The target was a TonB C-terminal domain-containing protein from Solidesulfovibrio.

Target sequence: MGVYDAEVVDIPPKIVSRELPQYPPNARRLHLEGTVLVSMVIDIQGKPRHCTIRKAVPEGVFEESALAAANSYRFVPGKVGGQDVATLVVVPFHFTMTN

Starting antibody Fv, with VH and VL each numbered sequentially: VH: QVQLQESGPGLVKPSETLSLTCTVSGYSISDGSYWNWIRQPFGKGLEWMGYIDEDGKISFNPSLKNRVTISRDTSKNQFSLKLSSVTAADTAVYYCARSTDLFPSAYWGQGTTVTVSS VL: DIQMTQSPSSLSASVGDRVTITCRASQDALLNENWYQQKPGKAPKLLIYYPALPYSGVPSRFSGSGSGTDYTFTISSLQPEDIATYFCQQERNGQVTFGGGTKLEIK

Predicted structure:
Amino acid sequence: MGVYDAEVVDIPPKIVSRELPQYPPNARRLHLEGTVLVSMVIDIQGKPRHCTIRKAVPEGVFEESALAAANSYRFVPGKVGGQDVATLVVVPFHFTMTN
Amino acid sequence: QVQLQESGPGLVKPSETLSLTCTVSGYSISDGSYWNWIRQPFGKGLEWMGYIDEDGKISFNPSLKNRVTISRDTSKNQFSLKLSSVTAADTAVYYCARSTDLFPSAYWGQGTTVTVSS
Amino acid sequence: DIQMTQSPSSLSASVGDRVTITCRASQDALLNENWYQQKPGKAPKLLIYYPALPYSGVPSRFSGSGSGTDYTFTISSLQPEDIATYFCQQERNGQVTFGGGTKLEIK
């Protein structure tokens, strides 16, 4: 049973629940903002597996928080031909100061 | 497959309100997406106007001076744009587009031309 | 708010040439930077997102890179069908901004 790229499935996975990443306290105090791109496989039960860092800016600040949040995500699985399939996705985690 | 189709009057008089609707098929507008309006004056670049998300929250381009209203009708699977107090500068091709937390706007309507003229 | 300065505004190149288009954001785009191709009379098409991920079906000659405020889009070997206008785009804090566009022609 293969893993499909999200771009080629008929219906890509959809996020149905998540816990937002905790803003690291030192980063908040220093007003640092960033993005972490996390690669993961969404299995046919909608659970993320094999969460790994694809890219982080800045490096060394937000990765732990992003991985913890990534593991909390739940999805409707991707579909090919009406069947649930395992799907590789890259999920961005944005750390921004909105106020 | 997800498809988006813009509709509305192609001619609007100055000072009136431009009103467009995007009809979405193959996907529910209540499911995990950002529903965008983008315009392009003839021969010019793209200008993002705003979006409404799956929860009904709106973000809009402040350069449009709060002339933009975006709404949705989930029973018809449509979302709409109103642009008030139009002038000739608002003549453009108007696009609706779908983006998600995984992808920027990858699904676009074909665009509809709106001319502002007396 | 955030502005995207795209250069050049127009470019003429020969088939087989390497083409480079740049965008500079007025603030750090935090990797949420994307590239679109638009042919006359058509809606834009997404080519590259998060600045280096190719969208489905995009030929391998197209690539993107960058971080911070500086982003680059490259066509490694220009083909006749690549005649189009190219736009960069970014999103930050719920605001979306496009670059001014680069009209690419074959000479």

All structures and changes in binding described here were predicted by computation, and none was measured.

Round 1 put tyrosine in place of VH Asp101, and predicted affinity held about level. The aspartate, in CDR-H3, had only grazed target Ile15, Arg18 and Pro92, whereas the tyrosine rested against Ile15 and Val91. This added nonpolar contact brought no evident benefit, and the starting design remained the running best.

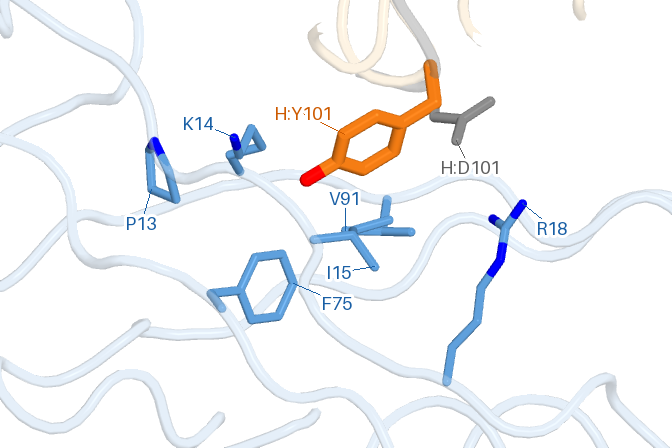
Tyrosine in place of VH Asp101 near target Ile15, Arg18 and Val91, with the old side chain gray, the new one orange and target residues blue. In every panel, a dashed line is a polar contact in that particular model; the text counts only contacts that most of the models share.

Round 2 combined tyrosine in place of VL Leu31 with asparagine in place of VL Tyr49, and predicted affinity fell sharply. Leu31, in CDR-L1, had lain against target Leu37, Lys55 and Val57, while the framework residue Tyr49 had hydrogen-bonded to target Glu7. The variant could not be placed reliably on the target. Crowding by the new ring or the short reach of asparagine could have been responsible, and neither edit was kept.

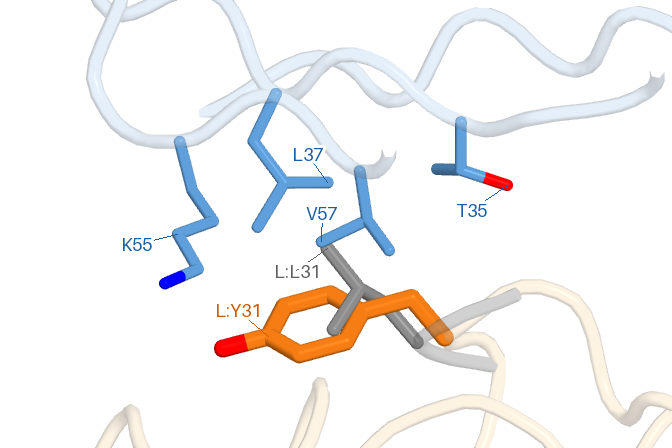
Tyrosine in place of VL Leu31, with target Thr35, Leu37, Lys55 and Val57.

With glycine in place of VH Phe103 in round 3, predicted affinity fell. The phenylalanine had covered target Ala6 and Glu7 from CDR-H3. No dependable model of the new complex emerged, but glycine presumably removed that packing and may have loosened the loop. Phe103 was retained.

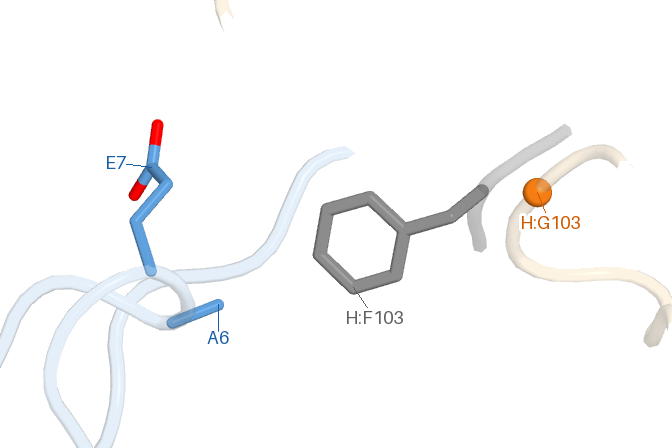
Glycine in place of VH Phe103, beside target Ala6 and Glu7.

Round 4 tested asparagine in place of VL Leu30, which lowered predicted affinity. This CDR-L1 leucine had sat against target Glu33 and Gly34, with a backbone hydrogen bond to Thr35. The variant's binding geometry was uncertain, so it could only be inferred that a short polar side chain covered this patch less well. The edit was dropped.

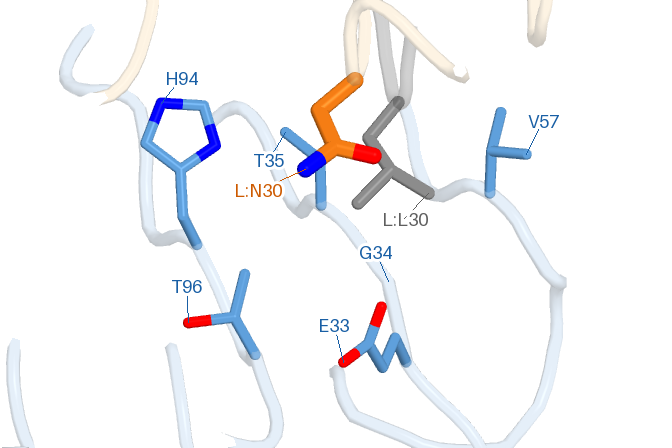
Asparagine in place of VL Leu30, near target Glu33, Gly34 and Thr35.

Round 5 introduced tyrosine in place of VL Arg92, and predicted affinity rose. The arginine, in CDR-L3, had formed a salt bridge with target Glu33. Tyrosine hydrogen-bonded to the same glutamate and also packed against it and target Thr96. Keeping a polar link while adding ring contact apparently outweighed the lost charge pair, and this variant became the running best.

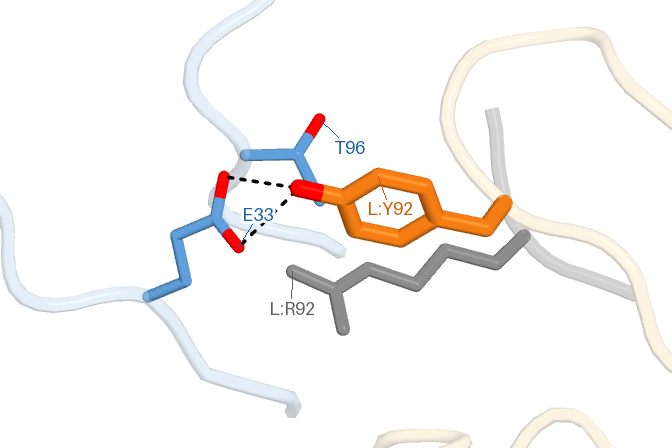
Tyrosine in place of VL Arg92, with target Glu33 and Thr96.

In round 6, phenylalanine in place of VL Leu30 brought a fall in predicted affinity. Like leucine, it touched target Glu33 and Gly34 and kept the backbone hydrogen bond to Thr35. These unchanged contacts did not explain the loss, and leucine stayed.

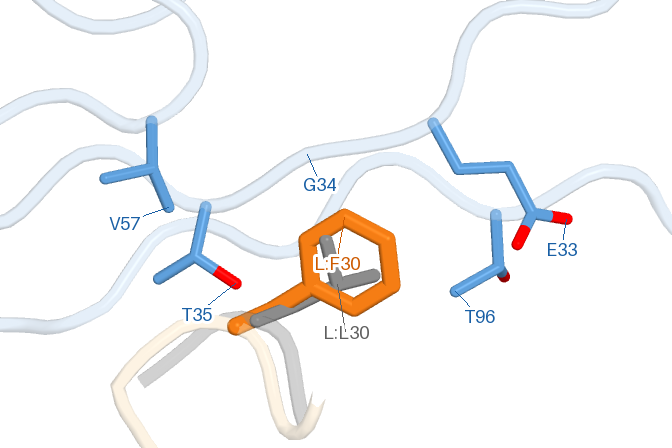
Phenylalanine in place of VL Leu30, beside target Glu33, Gly34 and Thr35.

Isoleucine in place of VL Leu53, in round 7, left predicted affinity essentially unchanged. The CDR-L2 leucine had touched target Val90; isoleucine did so too and also reached target Arg54, while VH Leu102 gained contact with target Val89. The site seemed to accept either isomer, and the running best stood.

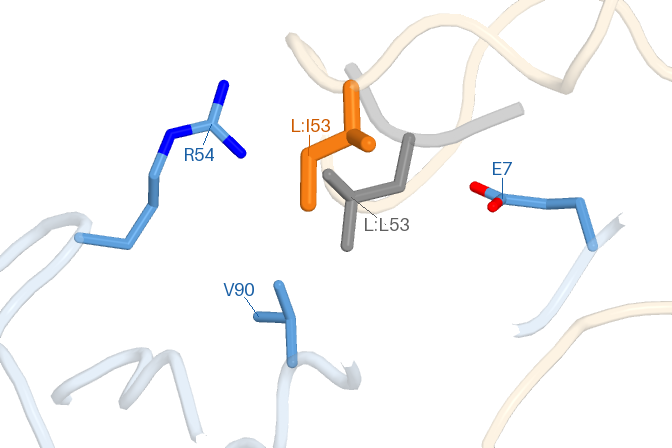
Isoleucine in place of VL Leu53, near target Arg54 and Val90.

Round 8 placed tyrosine in place of VH Asp31, and predicted affinity declined. The CDR-H1 aspartate's salt bridge with target Lys14 gave way to tyrosine packing on target Ile11. Elsewhere, VH Tyr27 met target Pro12 and VH Leu102 met target Val89. The new packing probably failed to repay the lost charge pairing, and the edit was discarded.

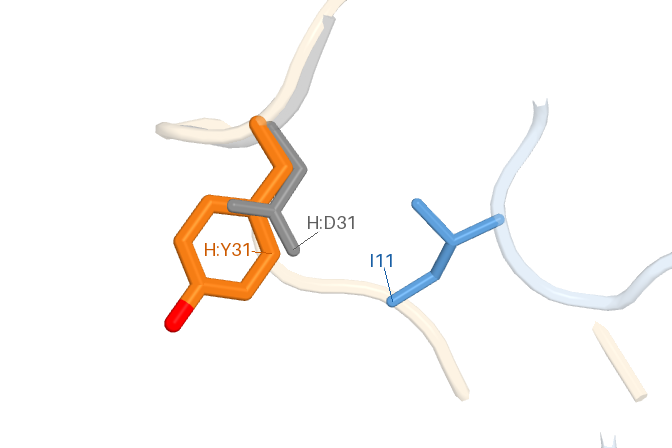
Tyrosine in place of VH Asp31 near target Ile11, with the old binder laid onto the new pose.

Round 9 paired tyrosine in place of VH Gly32 with leucine in place of VL Pro54, and predicted affinity rose. The CDR-H1 glycine had made no consistent contact, whereas tyrosine lay along target Ile15, Val16, Ser17 and Arg18. In CDR-L2, leucine only brushed target Glu7, as proline had. The added aromatic surface offered the more visible explanation, although neither edit was tested alone. Both entered the running best.

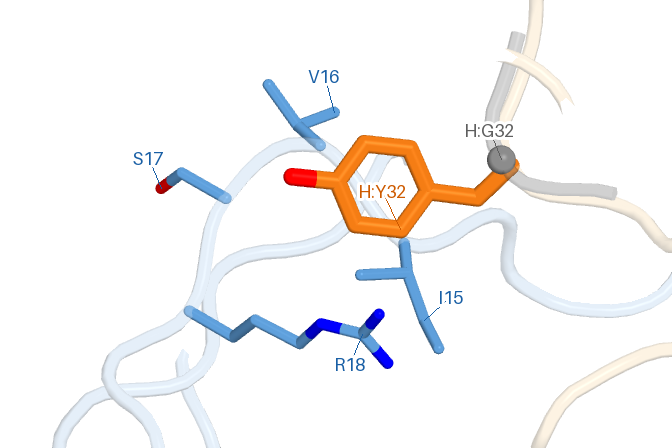
Tyrosine in place of VH Gly32, alongside target Ile15, Val16, Ser17 and Arg18.

Tyrosine in place of VH Leu102 raised predicted affinity again in round 10. The CDR-H3 leucine had rested on target Val91. Tyrosine instead packed against target Pro12, Pro13 and Val89 and hydrogen-bonded to the Pro13 backbone. Aromatic rings sit well against prolines, and the hydroxyl plausibly helped fix this one in position.

The binder also shifted on the target. VH Tyr27 left target Lys14 for Asp10 and Ile11, VH Asp31 came to lie on target Ile11, and VH Tyr32 lost contact with target Ile15 and Val16. The gain may therefore have reflected the whole rearrangement. Tyr102 was carried forward.

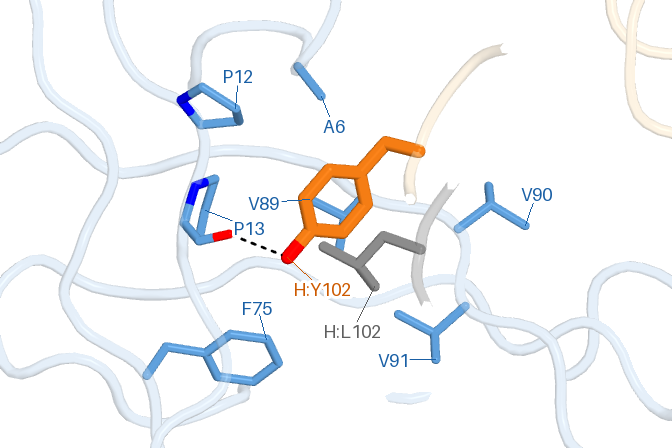
Tyrosine in place of VH Leu102, among target Pro12, Pro13, Val89 and Val91.

Round 11 brought together histidine in place of VH Phe103, tyrosine in place of VL Asn32 and lysine in place of VL Tyr49. Predicted affinity fell steeply. Phe103 had packed on target Ala6 and Glu7, Tyr49 had hydrogen-bonded to Glu7, and Asn32, in CDR-L1, had only skimmed target His94. The new complex could not be modelled with confidence. Disturbance around Glu7 was a plausible cause, even with an oppositely charged lysine on offer, but the edits could not be separated. All were rejected.

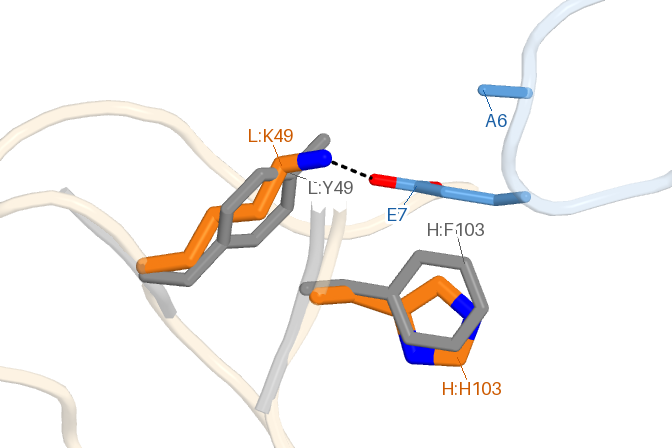
Histidine in place of VH Phe103 and lysine in place of VL Tyr49, near target Ala6 and Glu7.

In round 12, asparagine in place of VL Tyr55 caused a large fall in predicted affinity. The CDR-L2 tyrosine had pressed against target Glu7, which the smaller asparagine scarcely reached. VH Tyr27 and Tyr102 gained contact with target Pro12 and Val91, respectively, and VH Asp31 lost target Ile11. The result suggested that ring packing against Glu7 mattered greatly, and Tyr55 was kept.

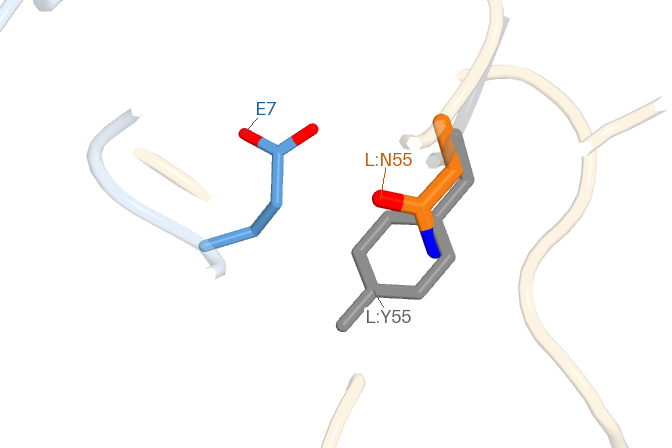
Asparagine in place of VL Tyr55, beside target Glu7.

Round 13 tried leucine in place of VL Tyr49, and predicted affinity went down. The hydrogen bond to target Glu7 disappeared, and leucine found no lasting contact of its own. Together with the earlier asparagine and lysine variants, this suggested that the position needed both the reach of the ring and its hydroxyl. The running best was unchanged.

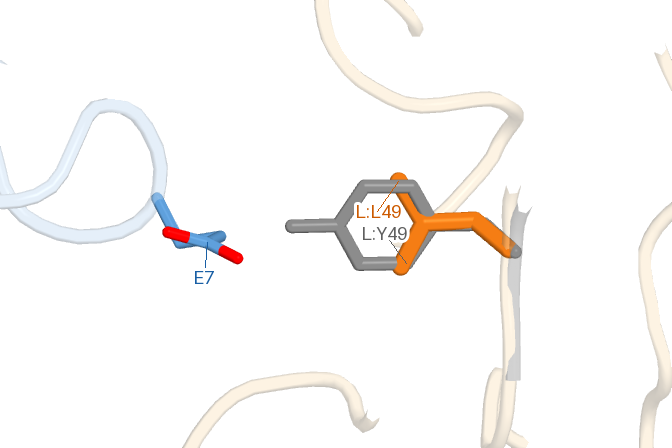
Leucine in place of VL Tyr49, near target Glu7.

Round 14 combined leucine in place of VH Tyr27, tyrosine in place of VH Asp31 and arginine in place of VL Tyr50, and predicted affinity fell markedly. In CDR-H1, Leu27 kept only a faint hold on target Asp10 and Ile11, where tyrosine had packed, while Tyr31 touched Ile11 as aspartate had. In CDR-L2, Arg50 kept contact with target Pro92 and hydrogen-bonded to the target Val90 backbone, but gave up target Leu37. Losing the aromatic rings may have been costly, though Tyr31 had also lowered predicted affinity alone in round 8. None of the edits was adopted.

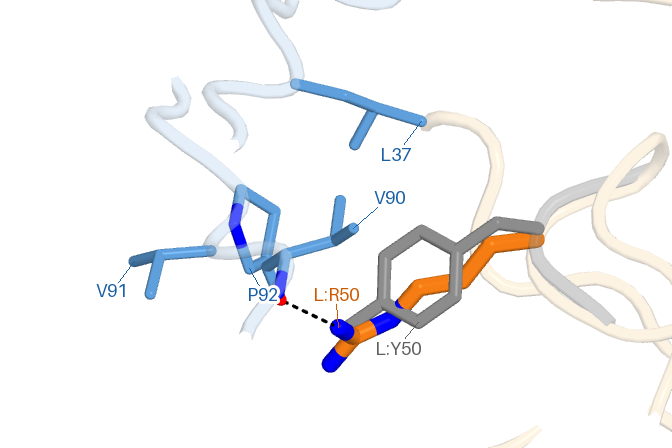
Arginine in place of VL Tyr50, with target Leu37, Val90 and Pro92.

Round 15 introduced arginine in place of VL Leu30, leucine in place of VL Asn32 and isoleucine in place of VL Leu53, and predicted affinity rose. Leu30 had by then been lying against target His94; arginine instead formed a salt bridge with target Glu33 and a hydrogen bond to the target Phe95 backbone. Leu32 packed on target Pro92 and His94, where asparagine had made only glancing contact with the histidine. Ile53 preserved the contacts with target Arg54 and Val90. VL Ser56 gained target Glu7, and VL Tyr50 lost target Leu37 and Pro92.

Because Ile53 had been neutral in round 7, the CDR-L1 edits were the likelier source of the gain, though their shares were unresolved. Arginine offered length and a charge complementary to Glu33, which asparagine and phenylalanine had lacked. All three edits were kept.

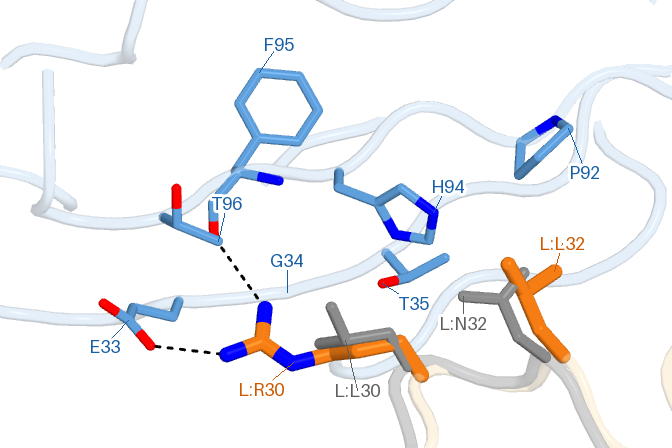
Arginine in place of VL Leu30 and leucine in place of VL Asn32, with target Glu33, Pro92, His94 and Phe95.

The round 15 design was the best overall, with a confidently modelled interface and a predicted affinity far above that of the start. It carried VH Tyr32 and Tyr102, and VL Arg30, Leu32, Ile53, Leu54 and Tyr92.

Final sequences: VH: QVQLQESGPGLVKPSETLSLTCTVSGYSISDYSYWNWIRQPFGKGLEWMGYIDEDGKISFNPSLKNRVTISRDTSKNQFSLKLSSVTAADTAVYYCARSTDYFPSAYWGQGTTVTVSS VL: DIQMTQSPSSLSASVGDRVTITCRASQDARLLENWYQQKPGKAPKLLIYYPAILYSGVPSRFSGSGSGTDYTFTISSLQPEDIATYFCQQEYNGQVTFGGGTKLEIK

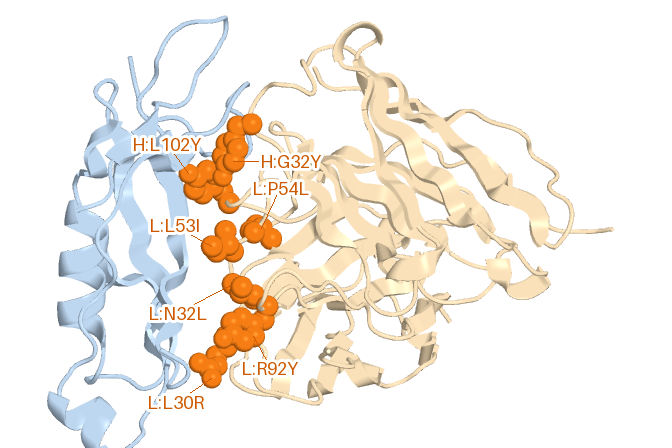
The whole final complex, with the target pale blue, the binder pale orange and side chains that differ from the start shown as orange spheres.

Overall, the predictions favored aromatic residues around target Glu7: VH Phe103 and VL Tyr55 for packing, and VL Tyr49 for a hydrogen bond. They also favored tyrosines along target Asp10 to Lys14, with VH Tyr102 reaching the Pro13 backbone and VH Tyr27 and Tyr32 packing nearby. In the final model, the acidic VH Glu54 and Asp55 paired with target Lys14.

On the target's strands, the favored designs used aliphatic side chains: VL Leu31 against Leu37 and Val57, VL Leu32 against Pro92 and His94, and leucine or isoleucine at VL position 53 against Val90. They ended with VL Arg30 paired to target Glu33 and VL Tyr92 settled against target His94. The predictions argued against replacing the aromatics around Glu7, against asparagine or phenylalanine at VL position 30, and against tyrosine at VH position 31.